# Side-chain requirements at a minibinder interface with peptide deformylase

The target is peptide deformylase from *Nocardia*.

Target sequence: MAVRPILIAGDPRLSTPAVPVTEFDAELAAFVEDLFETNTAARGAGLAANQIGDPRAVFVYDLMTADGRRRGYVINPSIETSEIPETMPHPDDDSEGCLSVPGEWFPTGRADWAEVSGVDVHNQPVIVSGTGYLARCLQHETDHLLGHLYLDRLIGRNQRAAKKMIKANGWTEAGRSWLPGQDADPFHD

Starting minibinder sequence: NDDAEERVHRSIAESLEENELARRAAEQLDRYNASLESVLKILKRLHKVYLKVRSEELAEDLRRVFERVLKRAEKRKNRRVQAKVSDLLKALD

This is the structural model for those sequences.
């Protein structure tokens, strides 16, 4: 079990759709543990496999909600959501950030409810659903496995601001990452 | 006797785990926003952990989050959340 480097925007693996898992073995279980350890060390709400350079369709989540802690993982996820708003998201209620876009966050439109279906490491069915913060996290992590950053959902002035931010940070090229617990945390001064 | 000592060790371990979970939750709120109503419920939960553990590190993490949420509530003119988060900040001392 190991903490893995988290890739930063510009790496093509962050824009490459995930490959379904077909082998359910001890190496897969160990990889899920690496996702959990990396997410924990980064103090993230969730982490998708391609954020640590692995092409498999796997994500983890571990967040505090109003109803308590929600922790789990999903392999080969598919997602169902309520309506995703087409209007400008509200900066006070809808702001979203990402471990692969460090130090930044933008208002991002998400559905109020989401349900993810997939399997566990034994290829047995799992379902996780929720509203609010959990729903946002589930949509965010599923998008990663579809090859999308949350920046891809921005509209209007936020989309333009994100494009300028990407260029200003040089996040148009591969080769940047950060290792939680060893590298300087890019979310803190 | 040994049973009492074992209960004390388990209680300490539980408090350390609660402290780490609360610190992680505070950090998550810096990266994912939620509505002021949902955030307030989470902040009250984290504050209860602080009142139990009294960790200086947790207080530092909570202060950053409480100040950020207070600014959001002020910008939105949400006086209820303003008042409650202000009280939570004062209670960190």
């Amino acid at each position: 079990m190991a903490v893995r480097p988290i890739l930063i925007a510009g790496d093509p693996r962050l824009s490459t759709p995930a490959v379904p898992v077909t082998e359910f073995d001890a190496e897969l279980a160990a990889f899920v543990e690496d996702l959990f350890e990396t997410n924990t060390a980064a103090r993230g709400a969730g982490l998708a496999a391609n954020q640590i350079g692995d092409p498999r369709a796997v994500f983890v989540y571990d967040l505090m909600t109003a109803d308590g802690r929600r922790r789990g993982y999903v392999i080969n996820p598919s997602i169902e959501t309520s309506e995703i708003p087409e209007t400008m998201p509200h900066p006070d209620d809808d702001s979203e950030g990402c471990l692969s876009v460090p130090g930044e966050w933008f208002p991002t439109g998400r559905a109020d409810w989401a349900e993810v279906s997939g399997v566990d490491v034994h290829n047995q069915p799992v379902i996780v659903s929720g509203t609010g913060y959990l729903a946002r996290c589930l949509q965010h992590e599923t998008d990663h496995l579809l090859g999308h950053l949350y920046l891809d959902r921005l509209i209007g002035r936020n989309q333009r601001a994100a494009k300028k931010m990407i260029k200003a940070n040089g996040w148009t090229e591969a080769g940047r990452s950060w290792l939680p617990g060893q590298d300087a945390d890019p979310f803190h001064d | 006797n040994d049973d009492a000592e074992e209960r004390v060790h388990r209680s300490i371990a539980e408090s350390l785990e609660e402290n780490e979970l609360a610190r992680r939750a505070a950090e998550q709120l810096d990266r994912y926003n939620a509505s002021l109503e949902s955030v307030l419920k989470i902040l009250k939960r984290l504050h209860k952990v602080y009142l139990k553990v009294r960790s200086e590190e947790l207080a530092e993490d909570l202060r950053r989050v409480f100040e950020r949420v207070l600014k959001r509530a002020e910008k939105r003119k949400n006086r209820r959340v303003q008042a409650k988060v202000s009280d939570l900040l004062k209670a960190l001392d």

Every structure and binding outcome described here is a computational prediction rather than a measurement.

## Contacts with three target loops

Introducing Q28S into the starting design, the initial reference, is predicted to lower binding. Binder Q28, on helix 1, hydrogen-bonds to the backbone of target G44, D62 and M64 and lies against G44, A45 and L63. Serine is probably too short to span these segments, although the mutant cannot be placed reliably on the target. The reference stands.

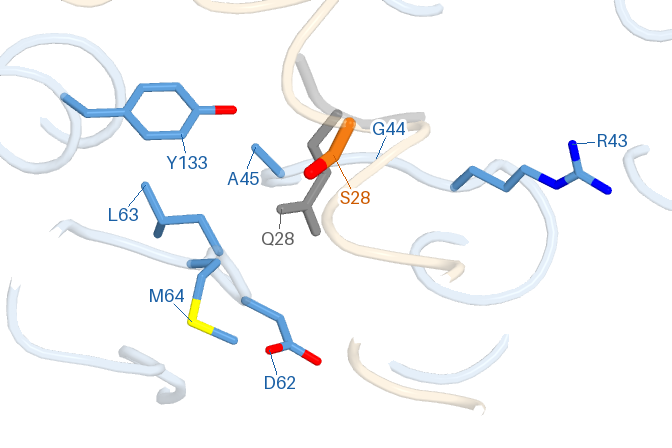
Q28S beside target G44, D62 and M64, with the old side chain gray, the new one orange and target residues blue. In every panel, a dashed line is a polar contact in that particular model; some don't hold up in repeat predictions, and the text doesn't count them.

Following I42Y, modelled binding is reduced. Binder I42, on helix 2, rests against target M64 and T65. A larger, polar-tipped ring may fit this site poorly, but the model offers no dependable arrangement to confirm it. Isoleucine stays.

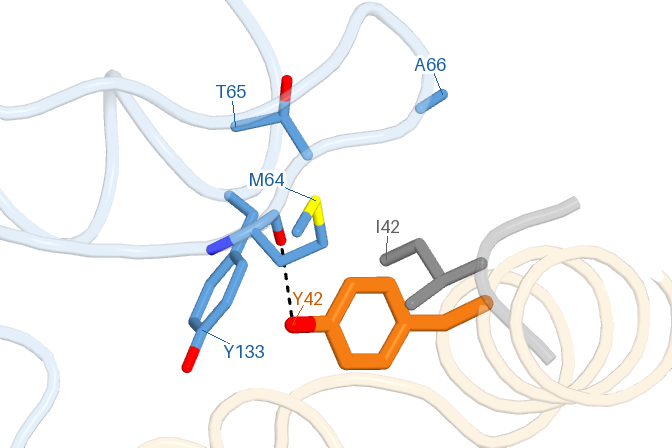
I42Y with target M64, T65, A66 and Y133.

The predicted affinity conferred by N33Y trails that of the reference. N33, in the binder loop after helix 1, sits against target S95 and shares a backbone hydrogen bond with it. Tyrosine could crowd this close approach, though its own contacts are uncertain. The mutation is dropped.

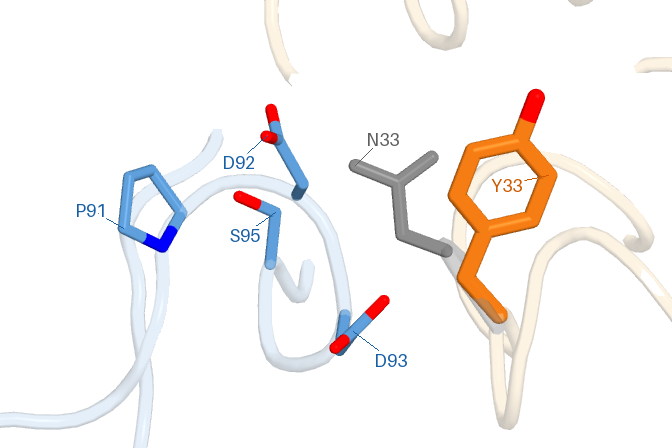
N33Y overlaid on the reference pose, near target D92, D93 and S95.

Modelling suggests that the binder loses affinity upon R76I. Binder R76, on helix 3, contacts target H90 and forms a salt bridge with D92. The mutant's placement is unresolved, but isoleucine cannot pair with a carboxylate, which plausibly explains the loss.

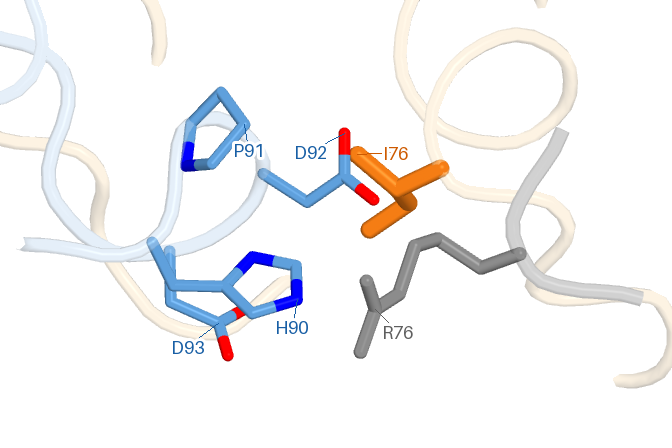
R76I overlaid on the reference pose, near target H90, D92 and D93.

R76Y probably leaves the binder holding the target less tightly, according to the model. This complex is also poorly defined. Tyrosine offers bulk and a hydrogen-bonding group, so the result suggests that positive charge is what suits target D92. Arginine is retained.

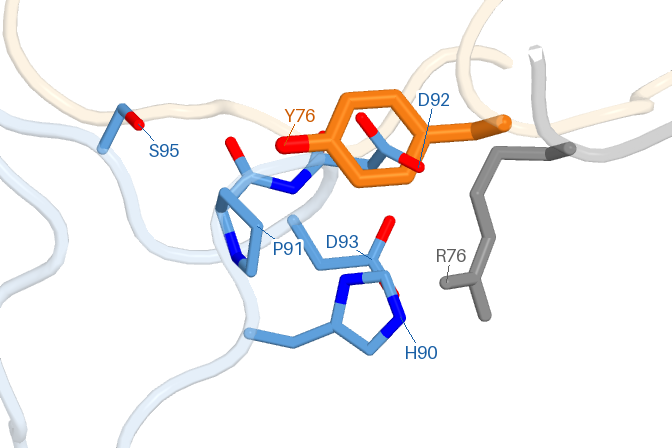
R76Y overlaid on the reference pose, near target H90, D92 and S95.

The computed binding outlook for Y32W is likely negative. Y32, in the binder loop, nestles among target A45, E96, Y133 and C137. The larger indole may be hard to accommodate there, a tentative reading because no trustworthy binding mode emerges. The reference is unchanged.

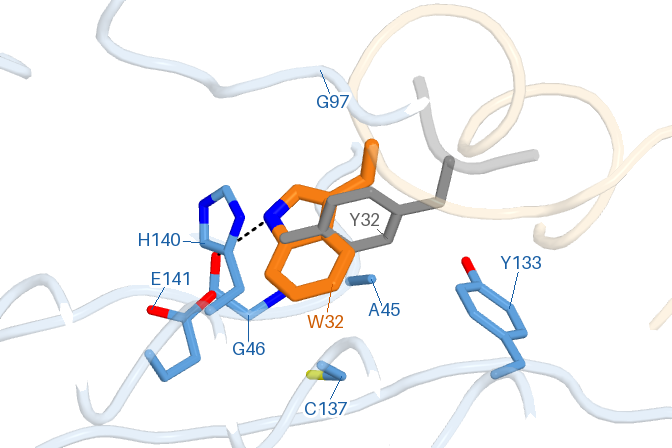
Y32W with target A45, Y133, C137 and H140.

Introducing Q28D is predicted to lower binding sharply. The binder's glutamine amide can donate hydrogen bonds to the target backbone at G44, D62 and M64. Aspartate cannot, and it may bring a negative charge near target D62, although its position remains uncertain. The starting design is still the reference.

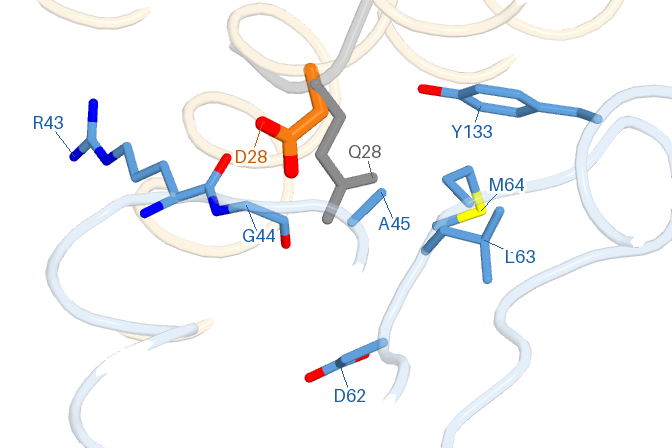
Q28D overlaid on the reference pose, near target G44, D62 and M64.

## Target Y133 and the acidic loop

Following S38E, predicted binding is greatly enhanced, and this design becomes the reference. Binder S38, on helix 2, only grazes target A66, whereas glutamate reaches G132 and Y133 and hydrogen-bonds to the Y133 backbone. A target helix begins here, and the exposed amides at helix starts generally suit a carboxylate, which may explain the gain. Elsewhere, binder R45 gains contact with target G68, and binder R31 loses its salt bridge to target D185.

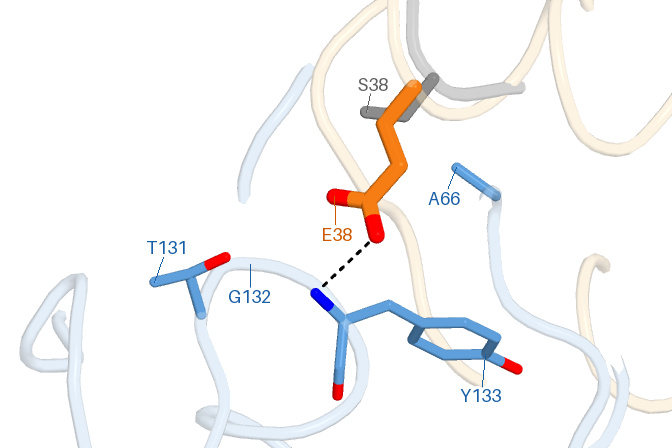
S38E with target A66, T131, G132 and Y133.

The modelled affinity conferred by R76D falls far below that of the S38E reference. There, binder R76 hydrogen-bonds to target H90 and forms a salt bridge with D93. Aspartate gives up both and sits near the like charge of target D92, probably replacing attraction with repulsion. It is not carried forward.

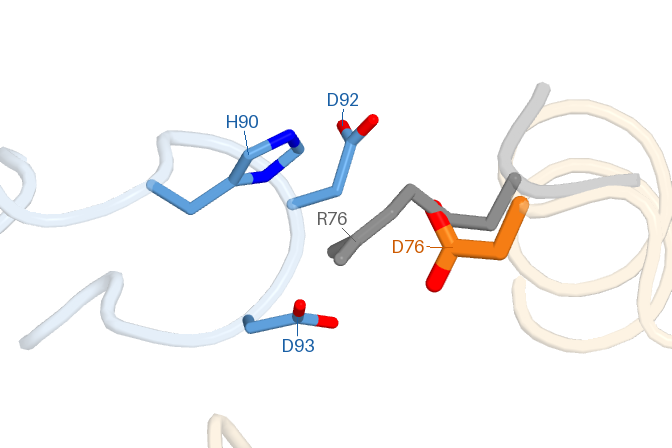
R76D with target H90, D92 and D93.

## Helix 1 and the adjoining binder loop

Modelling suggests that the binder gains affinity upon L21F, making L21F+S38E the reference. Binder L21, on helix 1, contacts only target R69, while phenylalanine also covers D62, L63 and M64. The broad ring plausibly fits this strand surface more completely. Binder E17 also gains a salt bridge to target R69, although binder A25 parts from target M64 and binder R76 loses its hydrogen bond to target H90.

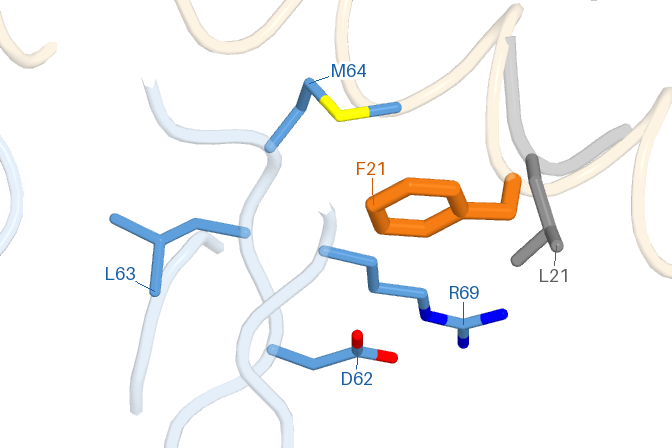
L21F with target D62, L63, M64 and R69.

L29F is expected to leave the binder attached much less tightly. In the reference, binder L29 on helix 1 leans against target Y133, but phenylalanine finds no stable partner. The binder shifts, and despite some new contacts, its E17 loses the bridge to target R69 and its F21 leaves target D62 and L63. The added bulk seems to disturb the seating of the helix, and leucine is kept.

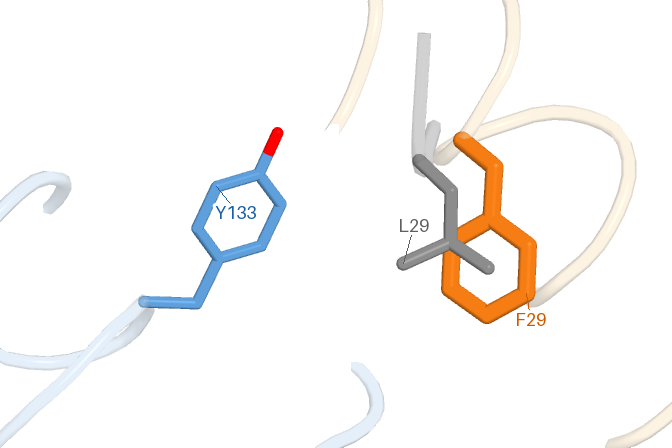
L29F beside target Y133.

The computed binding outlook for Q28S, now on the L21F+S38E background, is likely neutral, and the reference keeps glutamine. Here binder Q28 hydrogen-bonds to the backbone of target G44 but no longer to D62 or M64, and serine merely brushes target R43 and Y133. The mutation that weakens the starting design's prediction may be tolerated because F21 and E38 now help hold the binder in place.

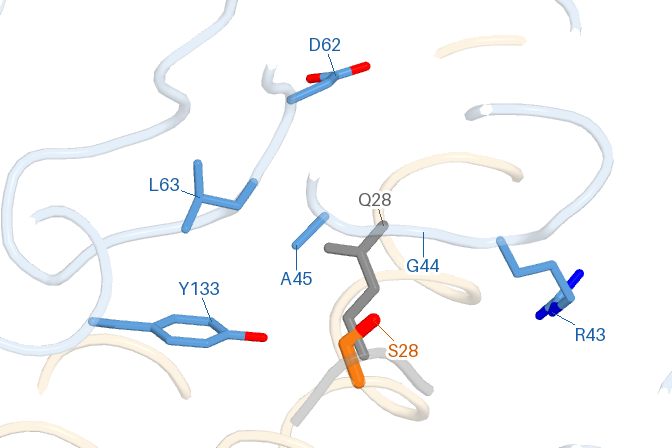
Q28S with target R43, G44, A45 and Y133.

Introducing A34V is predicted to lower binding substantially. A34, in the binder loop, shares a backbone hydrogen bond with target D93, while valine loses it and only skims D92. Binder R45 also loses its hydrogen bond to target A66. A β-branched side chain may disfavor the loop's close fit, and the reference retains alanine.

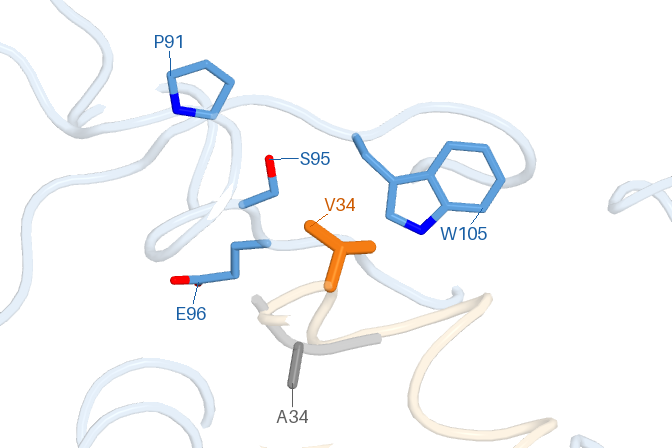
A34V near target P91, S95, E96 and W105, with the reference binder overlaid on the new pose.

## The M64–G68 segment and the target's aromatic residues

Following R45N, modelled binding is enhanced, and the mutation joins the reference. Binder R45, on helix 2, stretches across target M64, A66, D67 and G68 and hydrogen-bonds to the A66 backbone. Asparagine keeps that bond and the M64 contact and adds a bond to the backbone of target T65, suggesting that a compact amide matches this turn better. Binder R76 also gains a salt bridge to target D92.

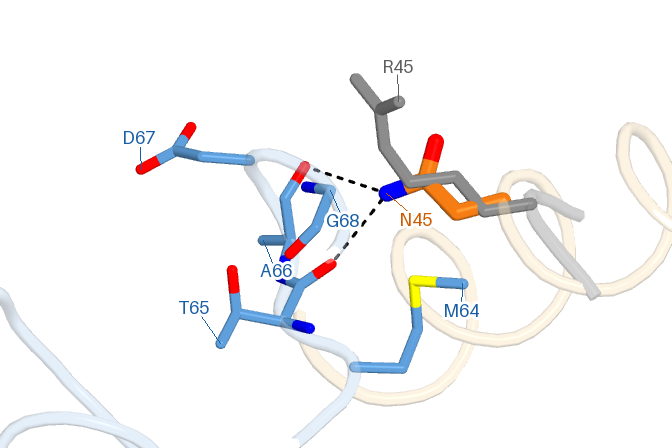
R45N with target M64, T65, A66, D67 and G68.

The predicted affinity conferred by Y32M roughly equals that of the reference. Binder Y32 now lies against target Y133 and R136. Methionine preserves both contacts, reaches target E96 and hydrogen-bonds to Y133 through its own backbone, while binder L29 gains contact with Y133. A flexible hydrophobic chain apparently substitutes for the ring, but it is not adopted.

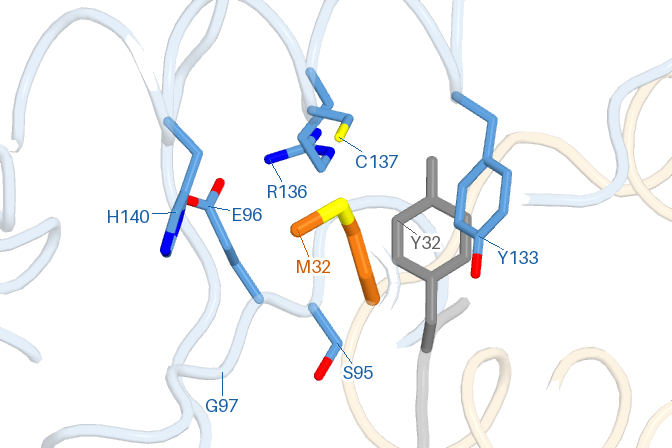
Y32M with target E96, Y133 and R136.

Modelling suggests that the binder retains about the same affinity upon R31M. Binder R31, at the end of helix 1, rests on target W105 and F187. Methionine keeps only W105, and binder E38 loses its packing against target Y133. The arginine's charge appears dispensable in this background, and the reference remains as it is.

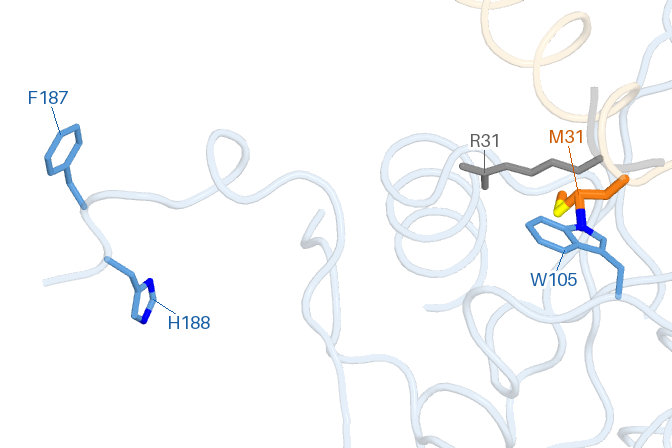
R31M with target W105, F187 and H188.

## The interface as a whole

The best design is L21F+S38E+R45N, which has a confidently modelled interface and is predicted to bind far better than the starting design.

Final sequence: NDDAEERVHRSIAESLEENEFARRAAEQLDRYNASLEEVLKILKNLHKVYLKVRSEELAEDLRRVFERVLKRAEKRKNRRVQAKVSDLLKALD

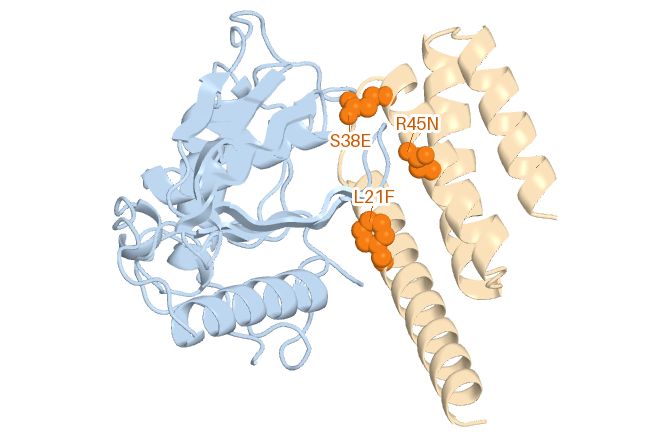
The final complex, with the target pale blue, the binder pale orange and side chains that differ from the start as orange spheres.

The predictions favor a binder that pairs polar side chains with exposed target backbone and covers the neighboring strand. Glutamate at binder position 38, reaching the start of the target helix at Y133, gives the largest gain. Phenylalanine at 21 suits target D62–M64 and R69, and asparagine at 45 suits the backbone of target T65 and A66. Arginine at 76, accompanied by binder R72, complements target D92 and D93, and it is preferred to isoleucine, tyrosine and especially aspartate.

The predictions disfavor the bulkier replacements tried at binder L29, N33, A34 and I42, as well as tryptophan at 32 and aspartate at 28. With F21 and E38 present, serine at 28 is tolerated, and in the final background so is methionine at either 31 or 32. Added size is favored where it reaches new target surface, as at 21 and 38, and is best avoided in and just before the binder loop.